Scientist: The target is bacterial thioredoxin: MIGGAKQSGPKAAAGVIEVNDRNFEQEVLARSTSVPVVVDFWAPWCGPCRTLGPLLERLAAEAKGAWILAKVNVDENPRLSQAFRVQSIPAVMAVQGGKIVDQFVGALPESQVRAWLKRFVPEPADSLLEAAKALESRDPEGAIGRYRLLLGEDPQNAEALFALGRLLLLRADPEGLATLKQVPASSPLYARAIAMLPLADLLAVKDQPAETELDTRYHQAARAVLAGEYGAAIDDLLAIVARDRTYHDDGARKALLALFAALGDEHPLVPAARRRLANTLF

The starting minibinder is: EPFTRRQREIQAEHQRMMREHKRDFDRYMERLDRPYGGNLPPEIRERKLRMYRFIERLQNAIYERALRQ

Predicted complex (target, then binder):
Amino acid sequence: MIGGAKQSGPKAAAGVIEVNDRNFEQEVLARSTSVPVVVDFWAPWCGPCRTLGPLLERLAAEAKGAWILAKVNVDENPRLSQAFRVQSIPAVMAVQGGKIVDQFVGALPESQVRAWLKRFVPEPADSLLEAAKALESRDPEGAIGRYRLLLGEDPQNAEALFALGRLLLLRADPEGLATLKQVPASSPLYARAIAMLPLADLLAVKDQPAETELDTRYHQAARAVLAGEYGAAIDDLLAIVARDRTYHDDGARKALLALFAALGDEHPLVPAARRRLANTLF
Amino acid sequence: EPFTRRQREIQAEHQRMMREHKRDFDRYMERLDRPYGGNLPPEIRERKLRMYRFIERLQNAIYERALRQ
């Protein structure tokens, strides 16, 4: 007697349901319109079923509701096994939108089962964020595209809003300001998002004439930021602060602080640059 | 490398799985035969044996592919 009378009952086994003729319509077909349902056709006398079953149960628990495991004992449910034309067990079927979208037969190794599940289970948002972050330096257009895809599924994701807005701002894209302003005030990223907004003023100077020596250096700093040459930008802005604190309404200092917020305290240039700024002010 | 640590683990798991398959099937057939007093109709016995052997062949094929990959 596999599974006992209450196999699908415990909260600790969330994501696993015992299914029979009476509940199949509700627990598999109807439920599959909201989340993928993986149906495992098994029997107590089937040794390979007894190996695959616990693996699927563990993977369903790991999935935390991203998909649901429905277990069908074919000895107790011959009508379901006939309706699904089960010719061998274990037979595992993915159901989405009331339809079988994929299946396999036999107790496959864990790595193959995990690969099969990935074909129809959405990746967690954290994995998408890490993939996009890894692209930022070598393929910023690819990173931007991935952040936009993530925001299509989760429009209030503070980390994606912050990362996208930061990348766009550093590239002088006006969407950057709008994106950063969408970071929720409840997020720990909010203060930093607001702190980087003044960078837009620096990057807008390409539309202004460079009439003085300070204008020329300020314009050079903007071009350096756009080129990703942040050390050069910092040097230029510090030189302006040292020469004239009132330039552009304290604009060089404001630009430095905004750039530090955009780069982050972990960036190699920022700790030394903050010390240089403090020394310049005092 | 013909027998890595991972390949030996795959082999041991397969052997355990096949022993359990036989044991569990033999117990099932004993329970199925109990109302018949040892005289389970041959057509029922043959149908169950056919499914058992098909499952066995399928698992052996899966195992052989896993060893080669």

All structures and binding outcomes here are computed predictions, not laboratory measurements.

What does H21Q, in the binder's first helix, do?

Colleague: It is predicted to bind worse than the start, our baseline. An amide replaces the ring, but neither design can be placed reliably on the target, so contacts offer no explanation.

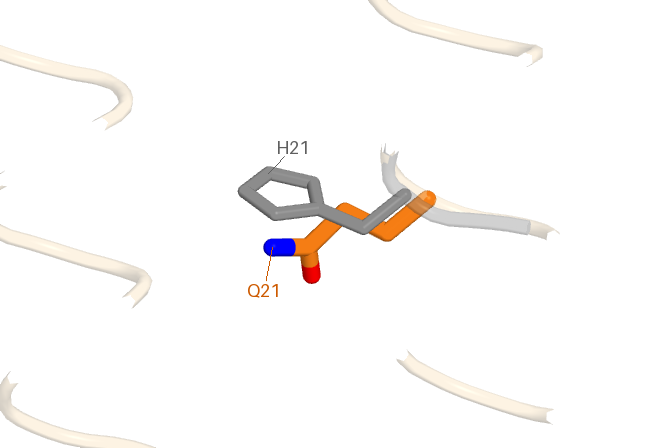
H21Q, with the old side chain gray and the new orange; target residues, blue in other close-ups, are too distant to draw. In every panel, a dashed line is a polar contact in that particular model; the description keeps to bonds found in a majority of the models.

Scientist: And E13Q, earlier in that helix?

Colleague: Predicted binding is about the same. Removing the negative charge leaves the binder's placement uncertain, and the baseline stays.

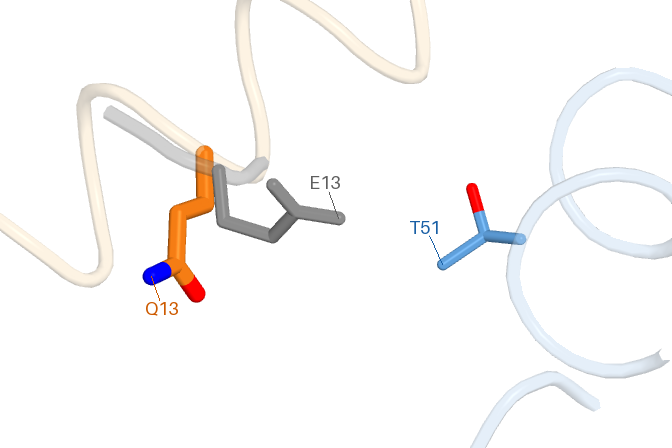
E13Q beside target T51.

Scientist: What about Q59F, in the second helix?

Colleague: This mutant is predicted to bind worse. It trades a polar amide for an aromatic ring, with no dependable structure to show why that hurts.

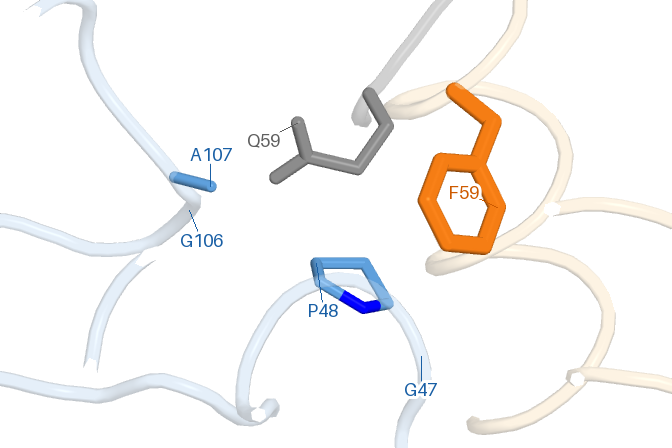
Q59F with target G47, P48, G106 and A107.

Scientist: How does M17L fare in the first helix?

Colleague: It too is predicted to bind worse. Leucine is shorter and branched, so shape may matter, but the docking remains unresolved.

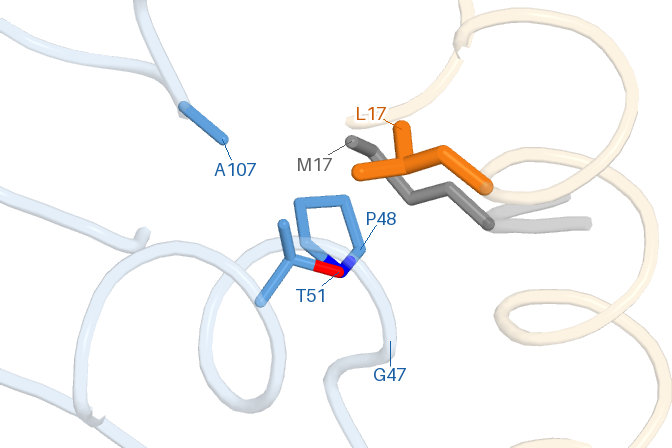
M17L with target G47, P48, T51 and A107.

Scientist: And Q59L?

Colleague: Again the mutant is predicted to bind worse, with no trustworthy placement. Both hydrophobic replacements lose ground, which suggests glutamine's polar end is useful.

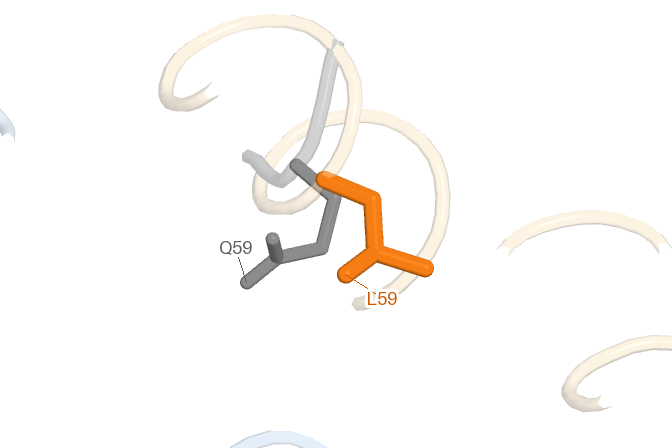
Q59L, with the old binder overlaid on the mutant's pose.

Scientist: What happens next door, with L58A?

Colleague: It is predicted to bind far better and becomes the baseline. The binder now settles into a credible pose, with A58 just grazing target V105. Leucine may have been too bulky to let the second helix sit against the target, whereas alanine needs little room and suits a helix.

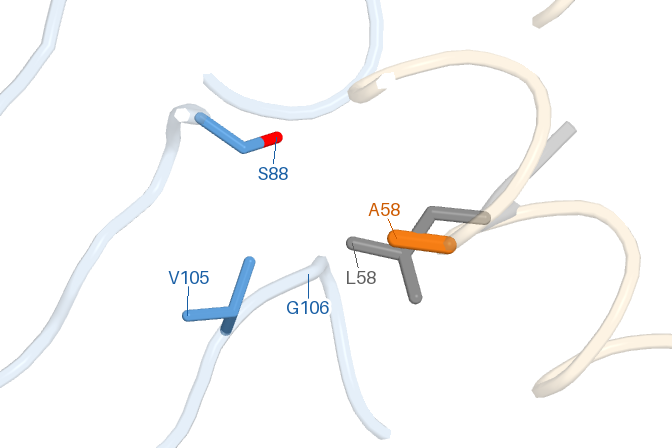
L58A with target S88, V105 and G106.

Scientist: With A58 in place, what does H21F do?

Colleague: Predicted binding hardly changes, so histidine stays. Binder H21 rests against target W45, G47 and P48 and hydrogen-bonds to the G47 backbone. Phenylalanine keeps that packing and adds target C46, but gives up the bond, while binder M17 loses touch with target T51. The gains and losses may cancel.

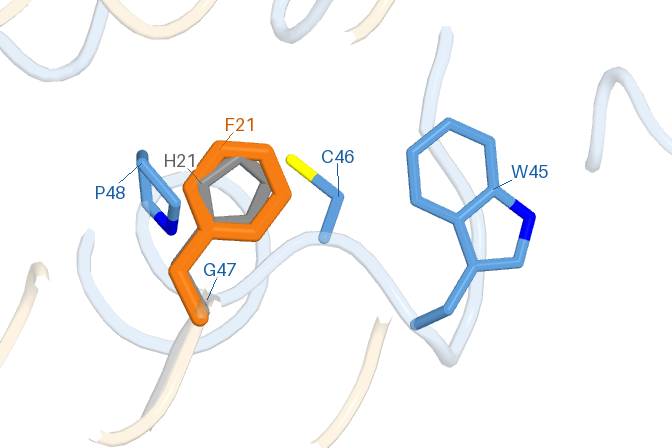
H21F with target W45, C46, G47 and P48.

Scientist: What about I55R, in the second helix?

Colleague: That mutant is predicted to bind far worse. Binder I55 nestles among target W45, C46, P48 and I89, with a backbone hydrogen bond to target S88. With arginine, the binder no longer docks convincingly. A long, charged side chain probably suits this hydrophobic patch poorly.

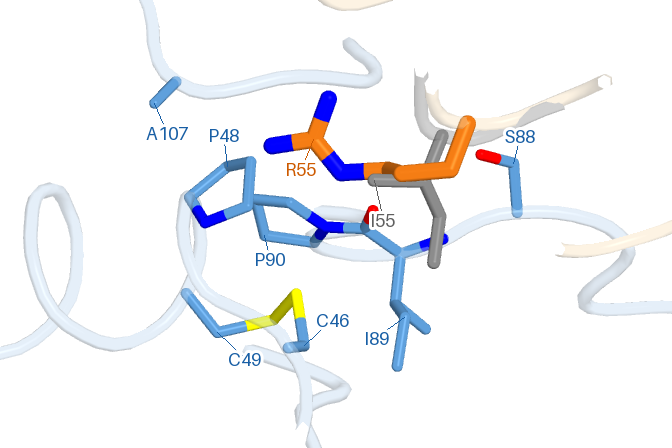
I55R overlaid on the baseline's pose, with target C46, P48, S88 and I89 among the residues drawn.

Scientist: And H21W?

Colleague: It is predicted to bind far worse. Histidine's defined fit against target W45, G47 and P48 gives way to an uncertain pose. Since phenylalanine is tolerated, the likely problem is the size of tryptophan's double ring.

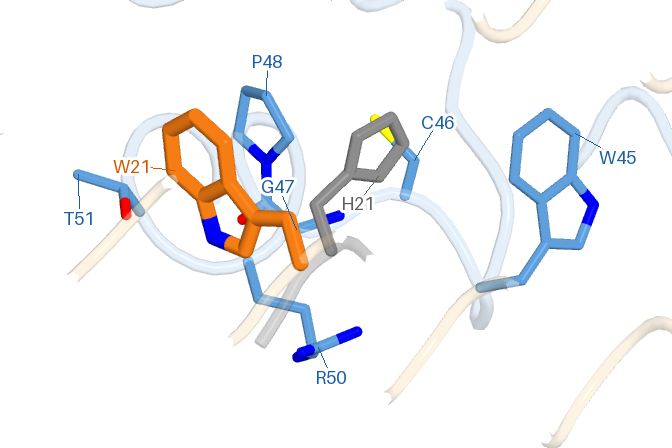
H21W with target W45, C46, G47, P48, R50 and T51.

Scientist: What does the neighbouring edit E20D do?

Colleague: This one is predicted to bind better, and it joins L58A in the baseline. Binder E20 forms a salt bridge with target R50, whereas the shorter aspartate has no lasting contact with the target. The contacts don't explain the gain, though they caution against assuming every salt bridge is worth keeping.

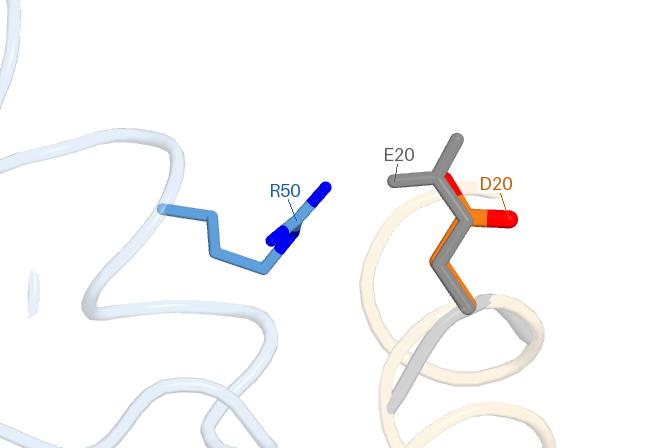
E20D beside target R50.

Scientist: How about I62Y, further along the second helix?

Colleague: The mutant is predicted to bind far worse. Binder I62 lies against G106 and L108 in a target loop, and with tyrosine no reliable complex emerges. Glycine lets a partner come close to the backbone, and that close approach may leave no room for a long, rigid aromatic side chain.

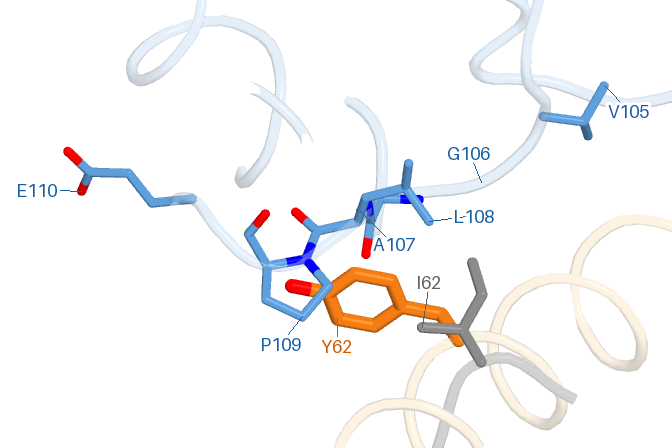
I62Y overlaid on the baseline's pose, with target residues V105 through E110.

Scientist: Back in the first helix, what about M17T?

Colleague: With threonine, the design is predicted to bind far worse. Methionine contacts target P48 and T51. Threonine touches target G47 and P48 and hydrogen-bonds to T51, but binder M18 loses its own contact with P48. Taken with leucine, this suggests that methionine's flexible reach is worth more than an added hydrogen bond.

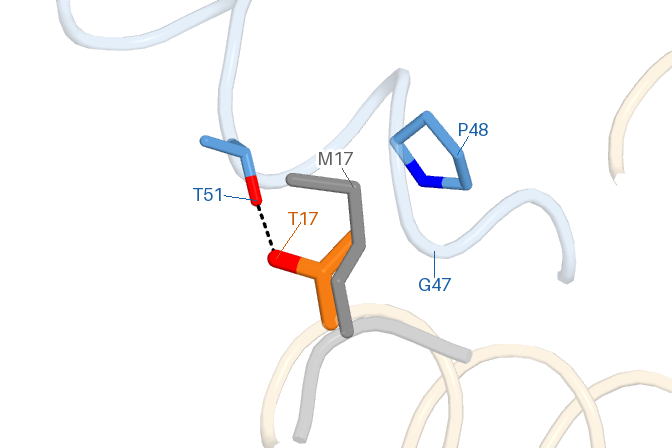
M17T with target G47, P48 and T51.

Scientist: And F54N, in the second helix?

Colleague: It is predicted to bind better and is carried forward. Phenylalanine leans on target Q87 and S88, with a backbone hydrogen bond to S88. Asparagine keeps both interactions with S88 and exchanges the Q87 packing for a hydrogen bond to that residue's backbone. A small amide plausibly matches this loop's polar backbone better than a hydrophobic ring does.

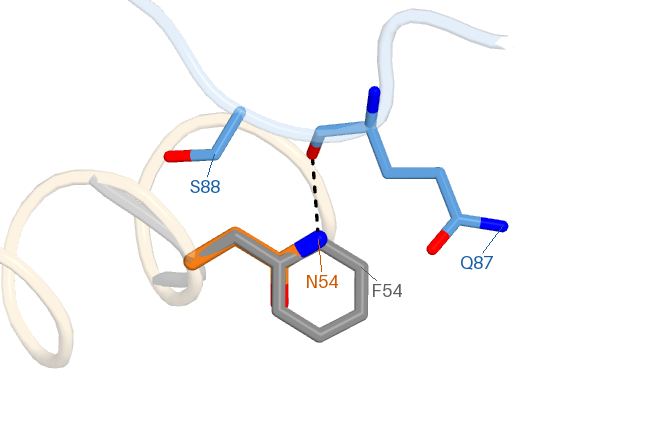
F54N with target Q87 and S88.

Scientist: What does A66L do, near the end of that helix?

Colleague: Predicted binding stays level, so the baseline keeps alanine. Binder A66 has no consistent partner, while leucine reaches target P109. That contact may be too peripheral to matter.

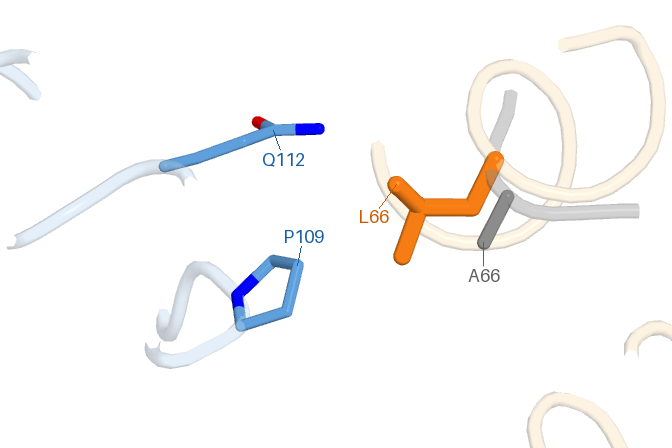
A66L with target P109 and Q112.

Scientist: And R5P, early in the first helix?

Colleague: There is no real change in predicted binding, and arginine stays. Neither residue holds a contact with the target. Proline usually disrupts helices, but may be tolerated so close to the start of the chain.

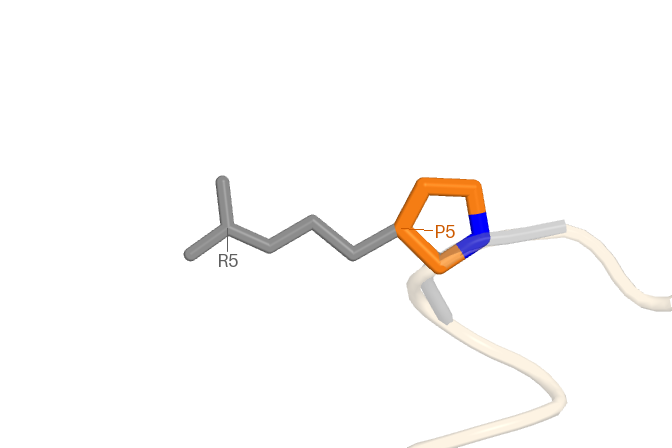
R5P, with no target residue near enough to draw.

Scientist: How does H21F fare now that the baseline has D20 and N54?

Colleague: Once more it is predicted to bind about as well, and it isn't kept. Phenylalanine again adds target C46 and forfeits the hydrogen bond to target G47. This time binder M18 also parts from target P48, binder M51 parts from target W45, and binder K48 loses its salt bridge to target D75. Either the ring's packing compensates or those contacts contribute little.

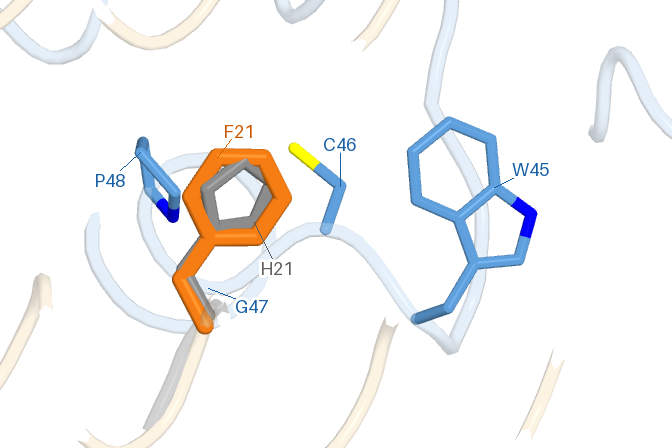
H21F with target W45, C46, G47 and P48.

Scientist: What about I55E?

Colleague: It is predicted to bind far worse. Glutamate still touches target W45 and I89 and keeps the backbone bond to S88, even adding packing against S88 and a hydrogen bond to the I89 backbone. However, it loses isoleucine's contacts with target C46 and P48. Binder H21 picks up target C46, but binder M18, Y28 and M51 lose target P48, D75 and S88, respectively. With both charges faring badly, this position appears to need a hydrophobic side chain.

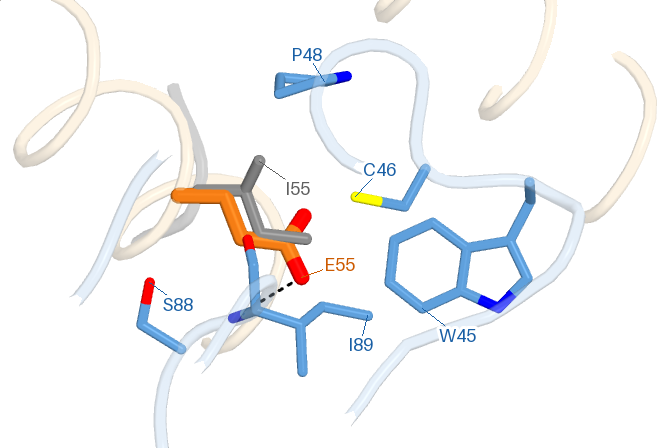
I55E with target W45, C46, P48, S88 and I89.

Scientist: Which design comes out best overall?

Colleague: The one combining E20D, F54N and L58A, which is predicted to bind far better than the start and has a confidently modelled interface.

Its sequence is: EPFTRRQREIQAEHQRMMRDHKRDFDRYMERLDRPYGGNLPPEIRERKLRMYRNIERAQNAIYERALRQ

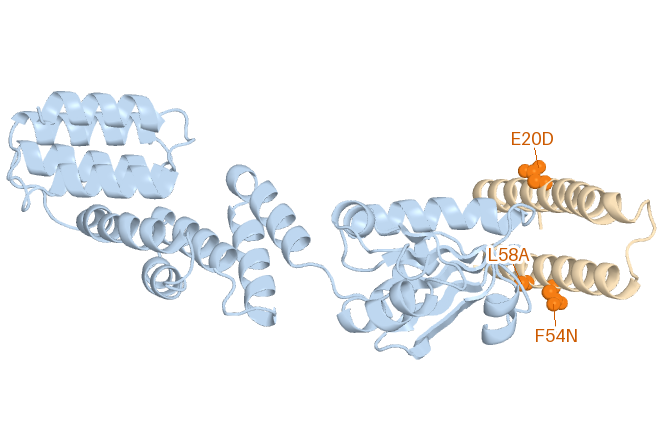
The whole final complex, with the target pale blue, the binder pale orange and side chains that differ from the start as orange spheres.

Scientist: So what does this target want from a binder?

Colleague: The predictions favor covering the hydrophobic patch around target W45, C46, P48 and I89. On the binder, that means isoleucine at 55, a flexible methionine at 17 and a single ring, histidine or phenylalanine, at 21. Binder D24, F25, Y28 and M51 also surround target W45, and binder D24 and K48 pair with target R50 and D75, though no edit tests those positions directly.

Along target V105 to L108, the predictions favor a small alanine at binder position 58, isoleucine at 62 and glutamine at 59, which hydrogen-bonds to the target A107 backbone in the final model. They also prefer asparagine at 54, facing the target Q87 backbone, and aspartate at 20, for reasons that remain unclear.

They argue against charge at binder position 55, extra bulk at 58 or 62, tryptophan or glutamine at 21, shorter branched side chains at 17 and hydrophobic replacements at 59.